# Reading a nanobody interface with ClpS

The target is the Clp protease adaptor ClpS, from the Bacteroidota/Chlorobiota group: MTQANKPASTEETLELEDVETSASEPWRVILYNDEDHTFEEVIAQLIKAIQCTREKASQLTFEVHHHGSAVVYEGEFDKALRVKAILEEIDLITEIKG

The starting binder is a nanobody: QLQLVESGGGLVQAGGSLRLSCTASGSLYLMGWFRQGPGKEREFVASILWNGGSTYYVDSVKGRFTISRDNAKNTLYLQMNSLKSEDTAVYYCAANRSESLGSYEHWGKGTRVTVSS

Predicted structure:
Amino acid sequence: MTQANKPASTEETLELEDVETSASEPWRVILYNDEDHTFEEVIAQLIKAIQCTREKASQLTFEVHHHGSAVVYEGEFDKALRVKAILEEIDLITEIKG
Amino acid sequence: QLQLVESGGGLVQAGGSLRLSCTASGSLYLMGWFRQGPGKEREFVASILWNGGSTYYVDSVKGRFTISRDNAKNTLYLQMNSLKSEDTAVYYCAANRSESLGSYEHWGKGTRVTVSS
Repeated sequence: MTQANKPASTEETLELEDVETSASEPWRVILYNDEDHTFEEVIAQLIKAIQCTREKASQLTFEVHHHGSAVVYEGEFDKALRVKAILEEIDLITEIKG
Repeated sequence: QLQLVESGGGLVQAGGSLRLSCTASGSLYLMGWFRQGPGKEREFVASILWNGGSTYYVDSVKGRFTISRDNAKNTLYLQMNSLKSEDTAVYYCAANRSESLGSYEHWGKGTRVTVSS
């Protein structure tokens, strides 16, 4: 169950038989590995893009390096677009999936 | 040329512990352990950065294995506790000199770990 919106609308769960309306699934920003960047460049850009701790950015960067990709953001589309744009400022390879 | 020499493998009973070492002949930015079990492809186990010891583990070993390094000795360690039969594998030390997100460039010859039940 994921939050789709931040306005003051009712919150949800899965389809838990409440009358709450399911929002669309959250948008995901996927970061892909590439050999043209360093660990420190990716860590710094993740902190800038998703405003996470350095520890979290390091874990995501390791995940990208060892698994080929990582989901670095899940949430609203407008924020996903901003995260993607910031990551791509230094030519990181990203994708948004709904 | 950069050389990586692993040691510390052997036969151990399930539930036991073993410590692997890997000595490098030069300075390295990223070091890690991989393993290849019988009939399986080589898989990542753990890695550590030179500059402060940020570490990363595959989920199946979290809480049981600890990667560490001694920069004065250019030596990488893998402490393996609570060993299971599925940890049986040849363990390889791997490393990069550069900060790049590229594939690991240097590999050791491996050390065999056998976990008996």

Numbering runs sequentially along each chain, without an antibody scheme. The site on ClpS comprises a loop from Asn33 to Thr38 and a helical surface bearing Phe39, Phe62 and histidines 65 to 67. Binder residues 99 to 104 lie along the loop and beside target His65 and His66, while binder Leu49 and Tyr56 cover the helices.

All structures here are computed, and the effects on binding are estimates that no experiment has checked. Each round makes substitutions in the current lead, the best binder so far.

## The helical face and its neighbors

Round 1 changes tyrosine 56 to tryptophan, and the modeled complex appears less stable than the starting one. Tyr56 rests against target Phe62, Glu63, His66 and His67, and hydrogen-bonds to His67. The variant has no reliable pose, but the larger ring, lacking a hydroxyl, probably fits this niche poorly.

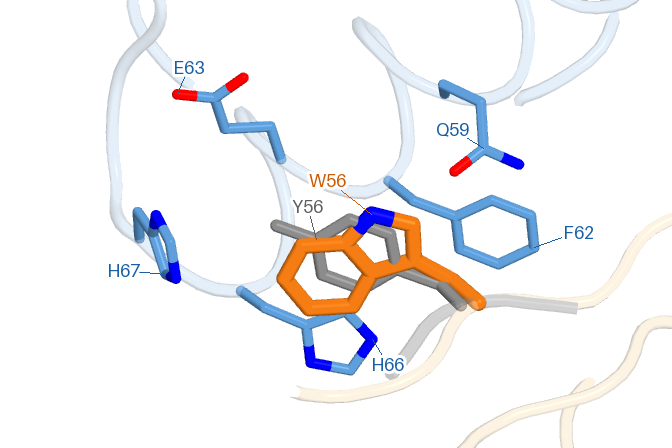
Tyrosine 56 (gray, old) to tryptophan (orange, new), with target Phe62, Glu63, His66 and His67 in blue. Throughout, dashed lines are the polar contacts of just the one model drawn; the description keeps to bonds found in a majority of the models.

Round 2 takes serine 54 to methionine, and the predicted verdict is neutral for binding. Methionine keeps serine's contact with target Phe62 and adds Ser58. Binder Leu101, however, loses its packing against target Thr38 and Val42, which may cancel the gain.

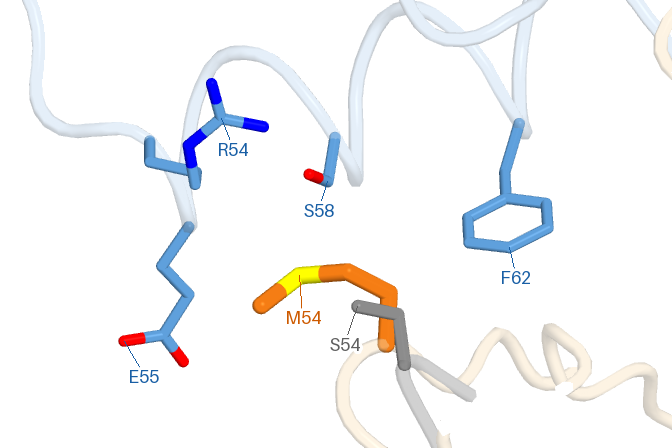
Serine 54 to methionine, beside target Ser58 and Phe62.

Round 3 combines serine 54 to phenylalanine with leucine 101 to phenylalanine. If tested, the pair is expected to fall behind the current lead. Ser54 meets target Phe62, while Leu101 nestles among target His37, Thr38, Phe39, Val42 and His65, its backbone bonding to Asn33, His37 and His65. Either rigid ring could crowd its site, though neither can be placed with confidence.

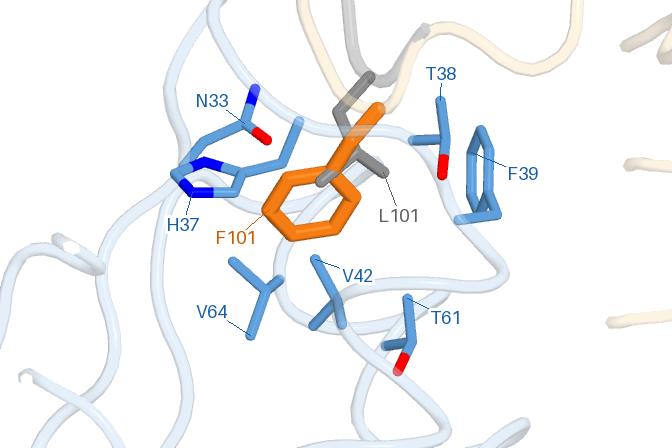
Leucine 101 to phenylalanine, among target His37, Phe39 and Val42.

## Along the target loop

Round 4 carries tyrosine 29 to isoleucine and glycine 102 to leucine, and the modeled complex appears far less stable than the current lead. Tyr29 leans on target Phe39, and the Gly102 backbone bonds to target His65. Without a trustworthy pose, lost aromatic packing and excess bulk at 102 both remain possible causes.

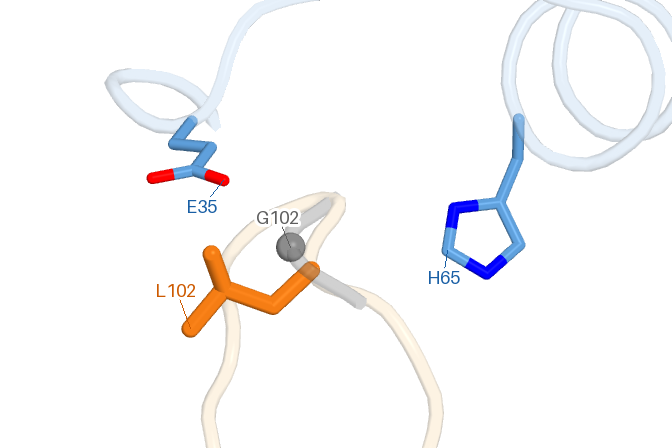
Glycine 102 to leucine, near target Glu35 and His65.

Round 5 pairs glutamate 99 to histidine with leucine 101 to valine, and the computed verdict is destabilizing. Glu99 lies against target Thr38 and pairs backbone to backbone with Phe39. The new contacts are uncertain, but the shorter valine may underfill leucine's pocket.

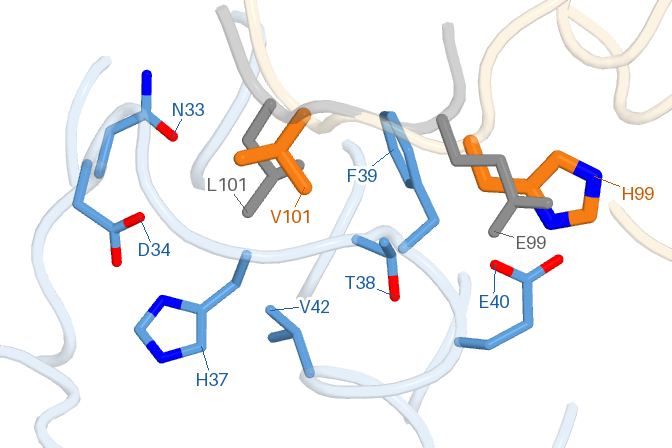
Leucine 101 to valine and glutamate 99 to histidine, with target His37, Thr38 and Phe39.

Round 6 changes leucine 49 to lysine and leucine 101 to serine, a pair expected to finish far behind the current lead. Both leucines touch target Phe39, and Leu49 also meets target Phe62. No dependable pose emerges, plausibly because charged or small polar groups cover these nonpolar surfaces badly.

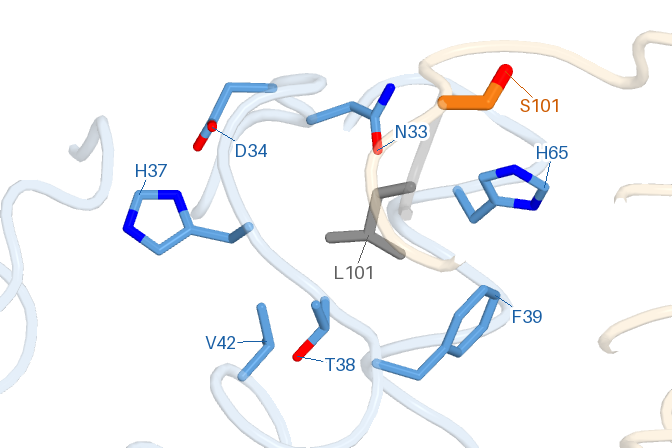
Leucine 101 to serine, laid onto the earlier design's pose, with target Phe39, Val42 and His65.

With serine 103 to proline, the complex modeled in round 7 appears more stable than the current lead. Serine only grazes target Glu35, whereas proline sits against it. Proline also restricts the backbone, which may hold the binder loop in a suitable shape. Pro103 is carried forward.

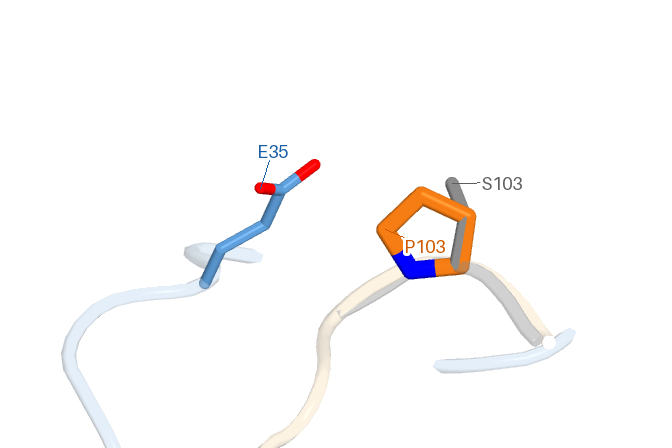
Serine 103 to proline, beside target Glu35.

Round 8 joins tyrosine 56 to isoleucine with leucine 101 to valine, and the prediction is strongly destabilizing. The variant cannot be placed reliably. Still, isoleucine cannot reproduce tyrosine's hydrogen bond to target His67, and valine has less reach toward target Val42, so two anchors may suffer together.

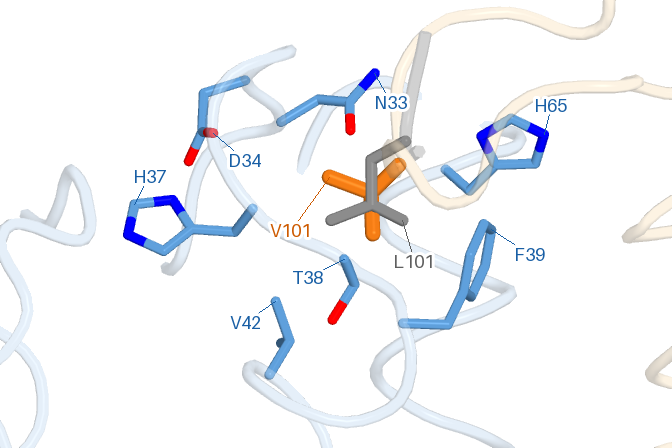
Leucine 101 to valine, among target His37, Phe39, Val42 and His65.

Round 9 takes glutamate 99 to tryptophan, which is expected to test level with the current lead. Glutamate's packing against target Thr38 and backbone bond to Phe39 give way to glancing contacts with His37 and Thr38. Binder Ser100 and Pro103 lose contacts with target Glu35, and binder Tyr104 stops packing against target His66. These losses leave the neutral outcome unexplained.

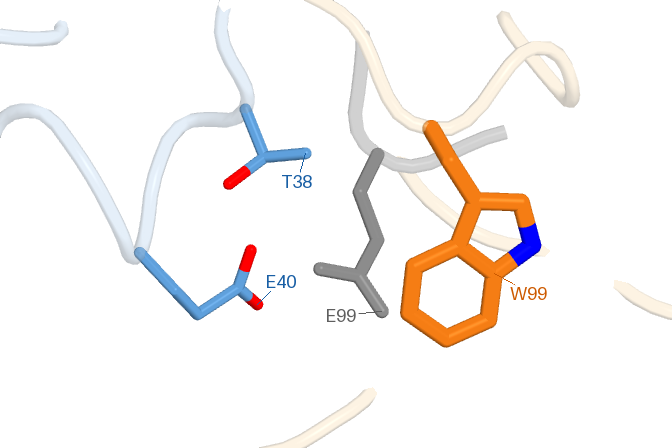
Glutamate 99 to tryptophan, near target Thr38 and Glu40.

Carrying leucine 30 to histidine and serine 100 to threonine, the round 10 model appears as stable as the current lead. Histidine preserves leucine's contact with target Phe39, while threonine gives up serine's bond to the target Glu35 backbone. Binder Leu101 trades packing against target His37 for Asn33 and Thr61, and binder Tyr56 loses packing against target His67. The shifts may roughly balance.

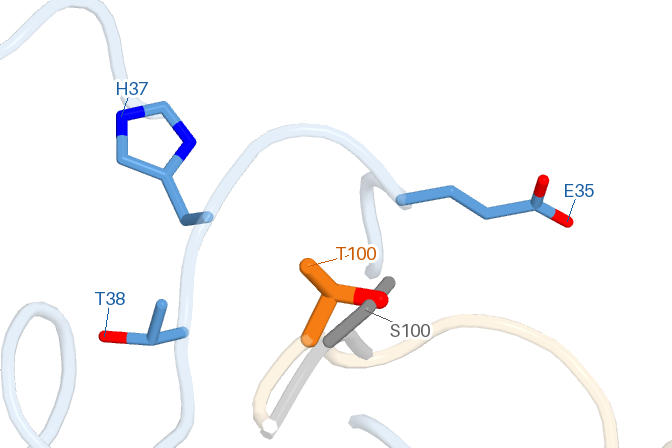
Serine 100 to threonine, with target Glu35, His37 and Thr38.

Round 11 brings asparagine 51 to aspartate and glycine 102 to threonine, and the predicted verdict is stabilizing. Asn51 has no steady partner, whereas aspartate brings a negative charge just within reach of target Arg54. Thr102 keeps the backbone bond to target His65 and adds packing against Glu35, although binder Ser100 loses its bond there. Either substitution could be responsible, and both enter the current lead.

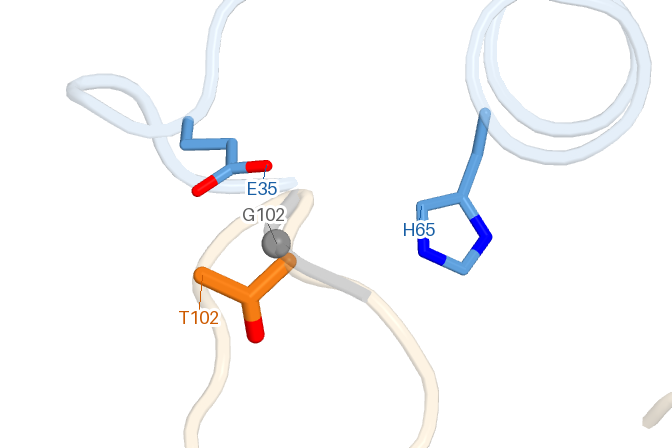
Glycine 102 to threonine, near target Glu35 and His65.

## Around target Phe39 and Phe62

Round 12 combines tyrosine 56 to isoleucine with glutamate 99 to serine. In a test, this pair is expected to trail the current lead by a wide margin. Ile56 retains only target Phe62, losing Glu63, His66 and the His67 hydrogen bond. Ser99 keeps the backbone bond to target Phe39 but loses Thr38. Since position 99 tolerates tryptophan, suspicion falls mainly on 56.

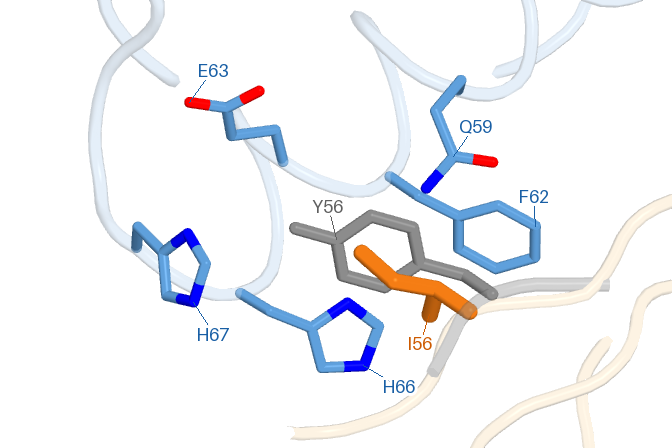
Tyrosine 56 to isoleucine, with target Phe62, Glu63, His66 and His67.

With tryptophan 50 to serine and leucine 101 to methionine, the round 13 model appears more stable than the current lead. Neither residue at 50 makes lasting contact. Met101 keeps the backbone bonds to target Asn33 and His37, and exchanges packing against His37 for Val42, Thr61 and Val64. Its flexible, unbranched chain probably fills the pocket better, though an indirect effect of Ser50 is possible. Both are carried forward.

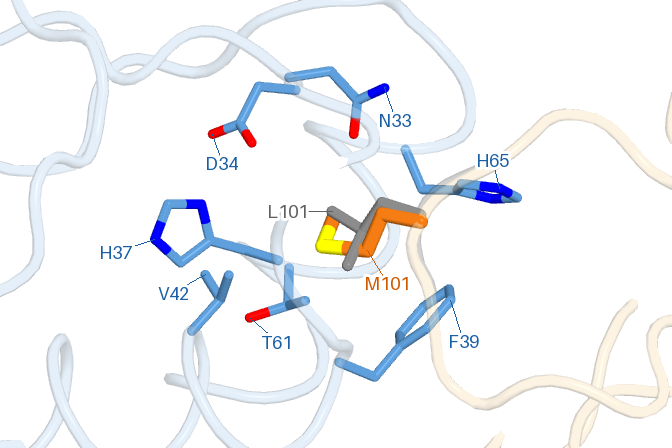
Leucine 101 to methionine, among target Asn33, Phe39, Val42, Thr61 and His65.

Round 14 changes leucine 49 to phenylalanine and threonine 102 to glycine, and the computed verdict is strongly destabilizing. Phe49 adds target Ile43 to Phe39 and Phe62, while Gly102 loses target Glu35. Two links present in the current lead also vanish: binder Tyr29's hydrogen bond to target Glu40 and binder Asp51's salt bridge with target Arg54. The larger ring may wedge these partners apart.

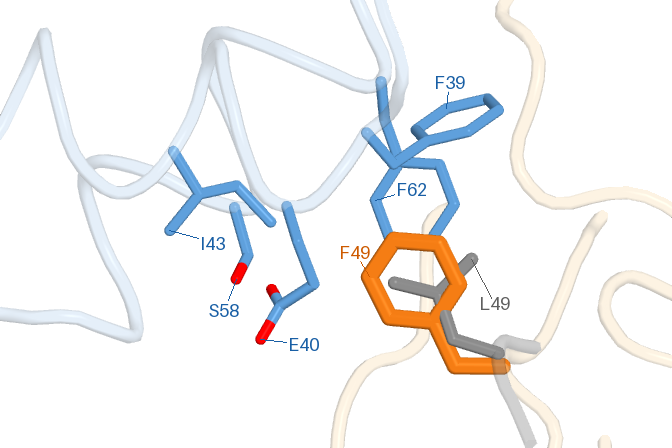
Leucine 49 to phenylalanine, with target Phe39, Ile43 and Phe62.

## The edges of the site

Round 15 pairs threonine 102 to glycine with tyrosine 104 to phenylalanine, and is predicted to come out level with the current lead. Gly102 again loses target Glu35, and Phe104 keeps target His65 but loses both packing and a hydrogen bond with His66. Perhaps in compensation, binder Ser100 regains its bond to target Glu35 and binder Met101 picks up target His37. Tolerance of glycine here points toward Phe49 as the trouble in round 14.

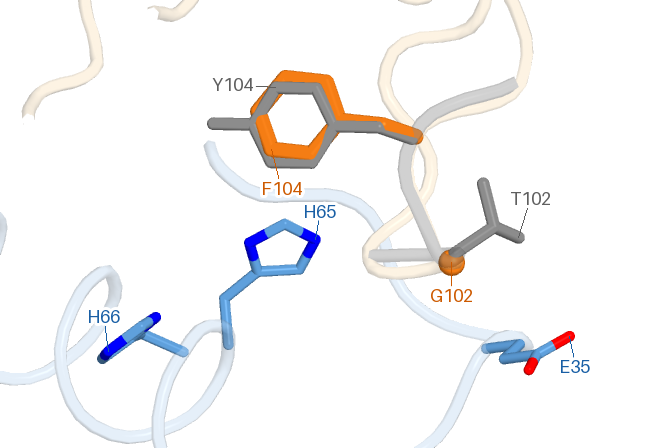
Tyrosine 104 to phenylalanine and threonine 102 to glycine, with target Glu35, His65 and His66.

Carrying serine 54 to phenylalanine and proline 103 to tyrosine, the round 16 model appears far less stable than the current lead. Phe54 presses on target Arg54, Ser58 and Phe62, which serine only skims. Tyr103 replaces proline's packing with faint contacts to target Glu35 and His65, and binder Tyr29 loses its bond to target Glu40. Crowding at 54, a looser binder loop, or both may be responsible.

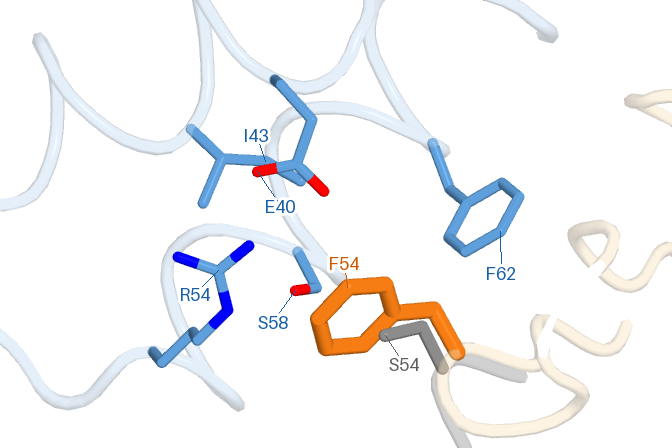
Serine 54 to phenylalanine, with target Arg54, Ser58 and Phe62.

Round 17 takes proline 103 to threonine and tyrosine 104 to leucine, a pair expected to test behind the current lead. Thr103 swaps packing for hydrogen bonds with target Glu35, while Leu104 loses target His66 and scarcely reaches His65. Binder Tyr56 gains packing against target Gln59 and His67, but the links to target Glu40 and Arg54 disappear. The new contacts apparently fail to repay the losses.

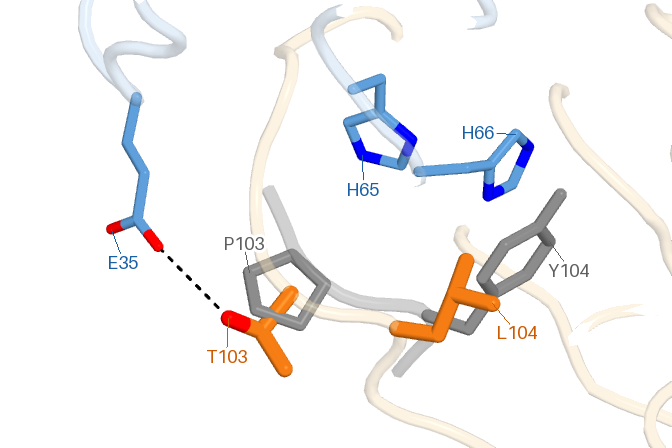
Proline 103 to threonine and tyrosine 104 to leucine, with target Glu35, His65 and His66.

## The whole interface

The best design in the series comes from round 13 and differs from the start by Ser50, Asp51, Met101, Thr102 and Pro103. Its interface is modeled with confidence, and its predicted binding is far better than that of the starting design.

Its sequence is: QLQLVESGGGLVQAGGSLRLSCTASGSLYLMGWFRQGPGKEREFVASILSDGGSTYYVDSVKGRFTISRDNAKNTLYLQMNSLKSEDTAVYYCAANRSESMTPYEHWGKGTRVTVSS

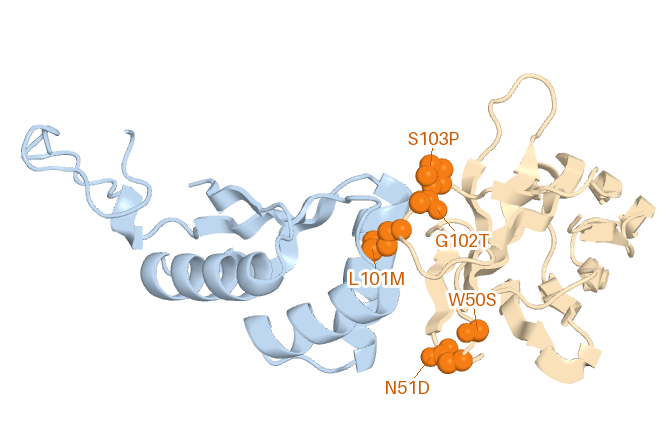
The final complex, with the target pale blue, the binder pale orange and side chains that differ from the start as orange spheres.

The predictions favor two main anchors on the binder. One is tyrosine at 56, covering target Phe62 and hydrogen-bonding to His67. The other is a long, flexible, nonpolar residue at 101, preferably methionine, with its backbone bonded to the target loop. Around them, the favored design places Tyr29 and Leu49 against target Phe39, Asp51 opposite target Arg54, Thr102 and Pro103 against target Glu35, and an aromatic ring at 104 beside target His65. Binder positions 30, 99 and 100 tolerate some change.

The predictions argue against tryptophan or isoleucine at 56, short or aromatic side chains at 101, lysine at 49, and phenylalanine at 49 or 54. Apart from tryptophan at 56, these warnings rest on paired substitutions, so each residue's share is inferred. Added contact at one position is worth weighing against the polar links it may disturb elsewhere.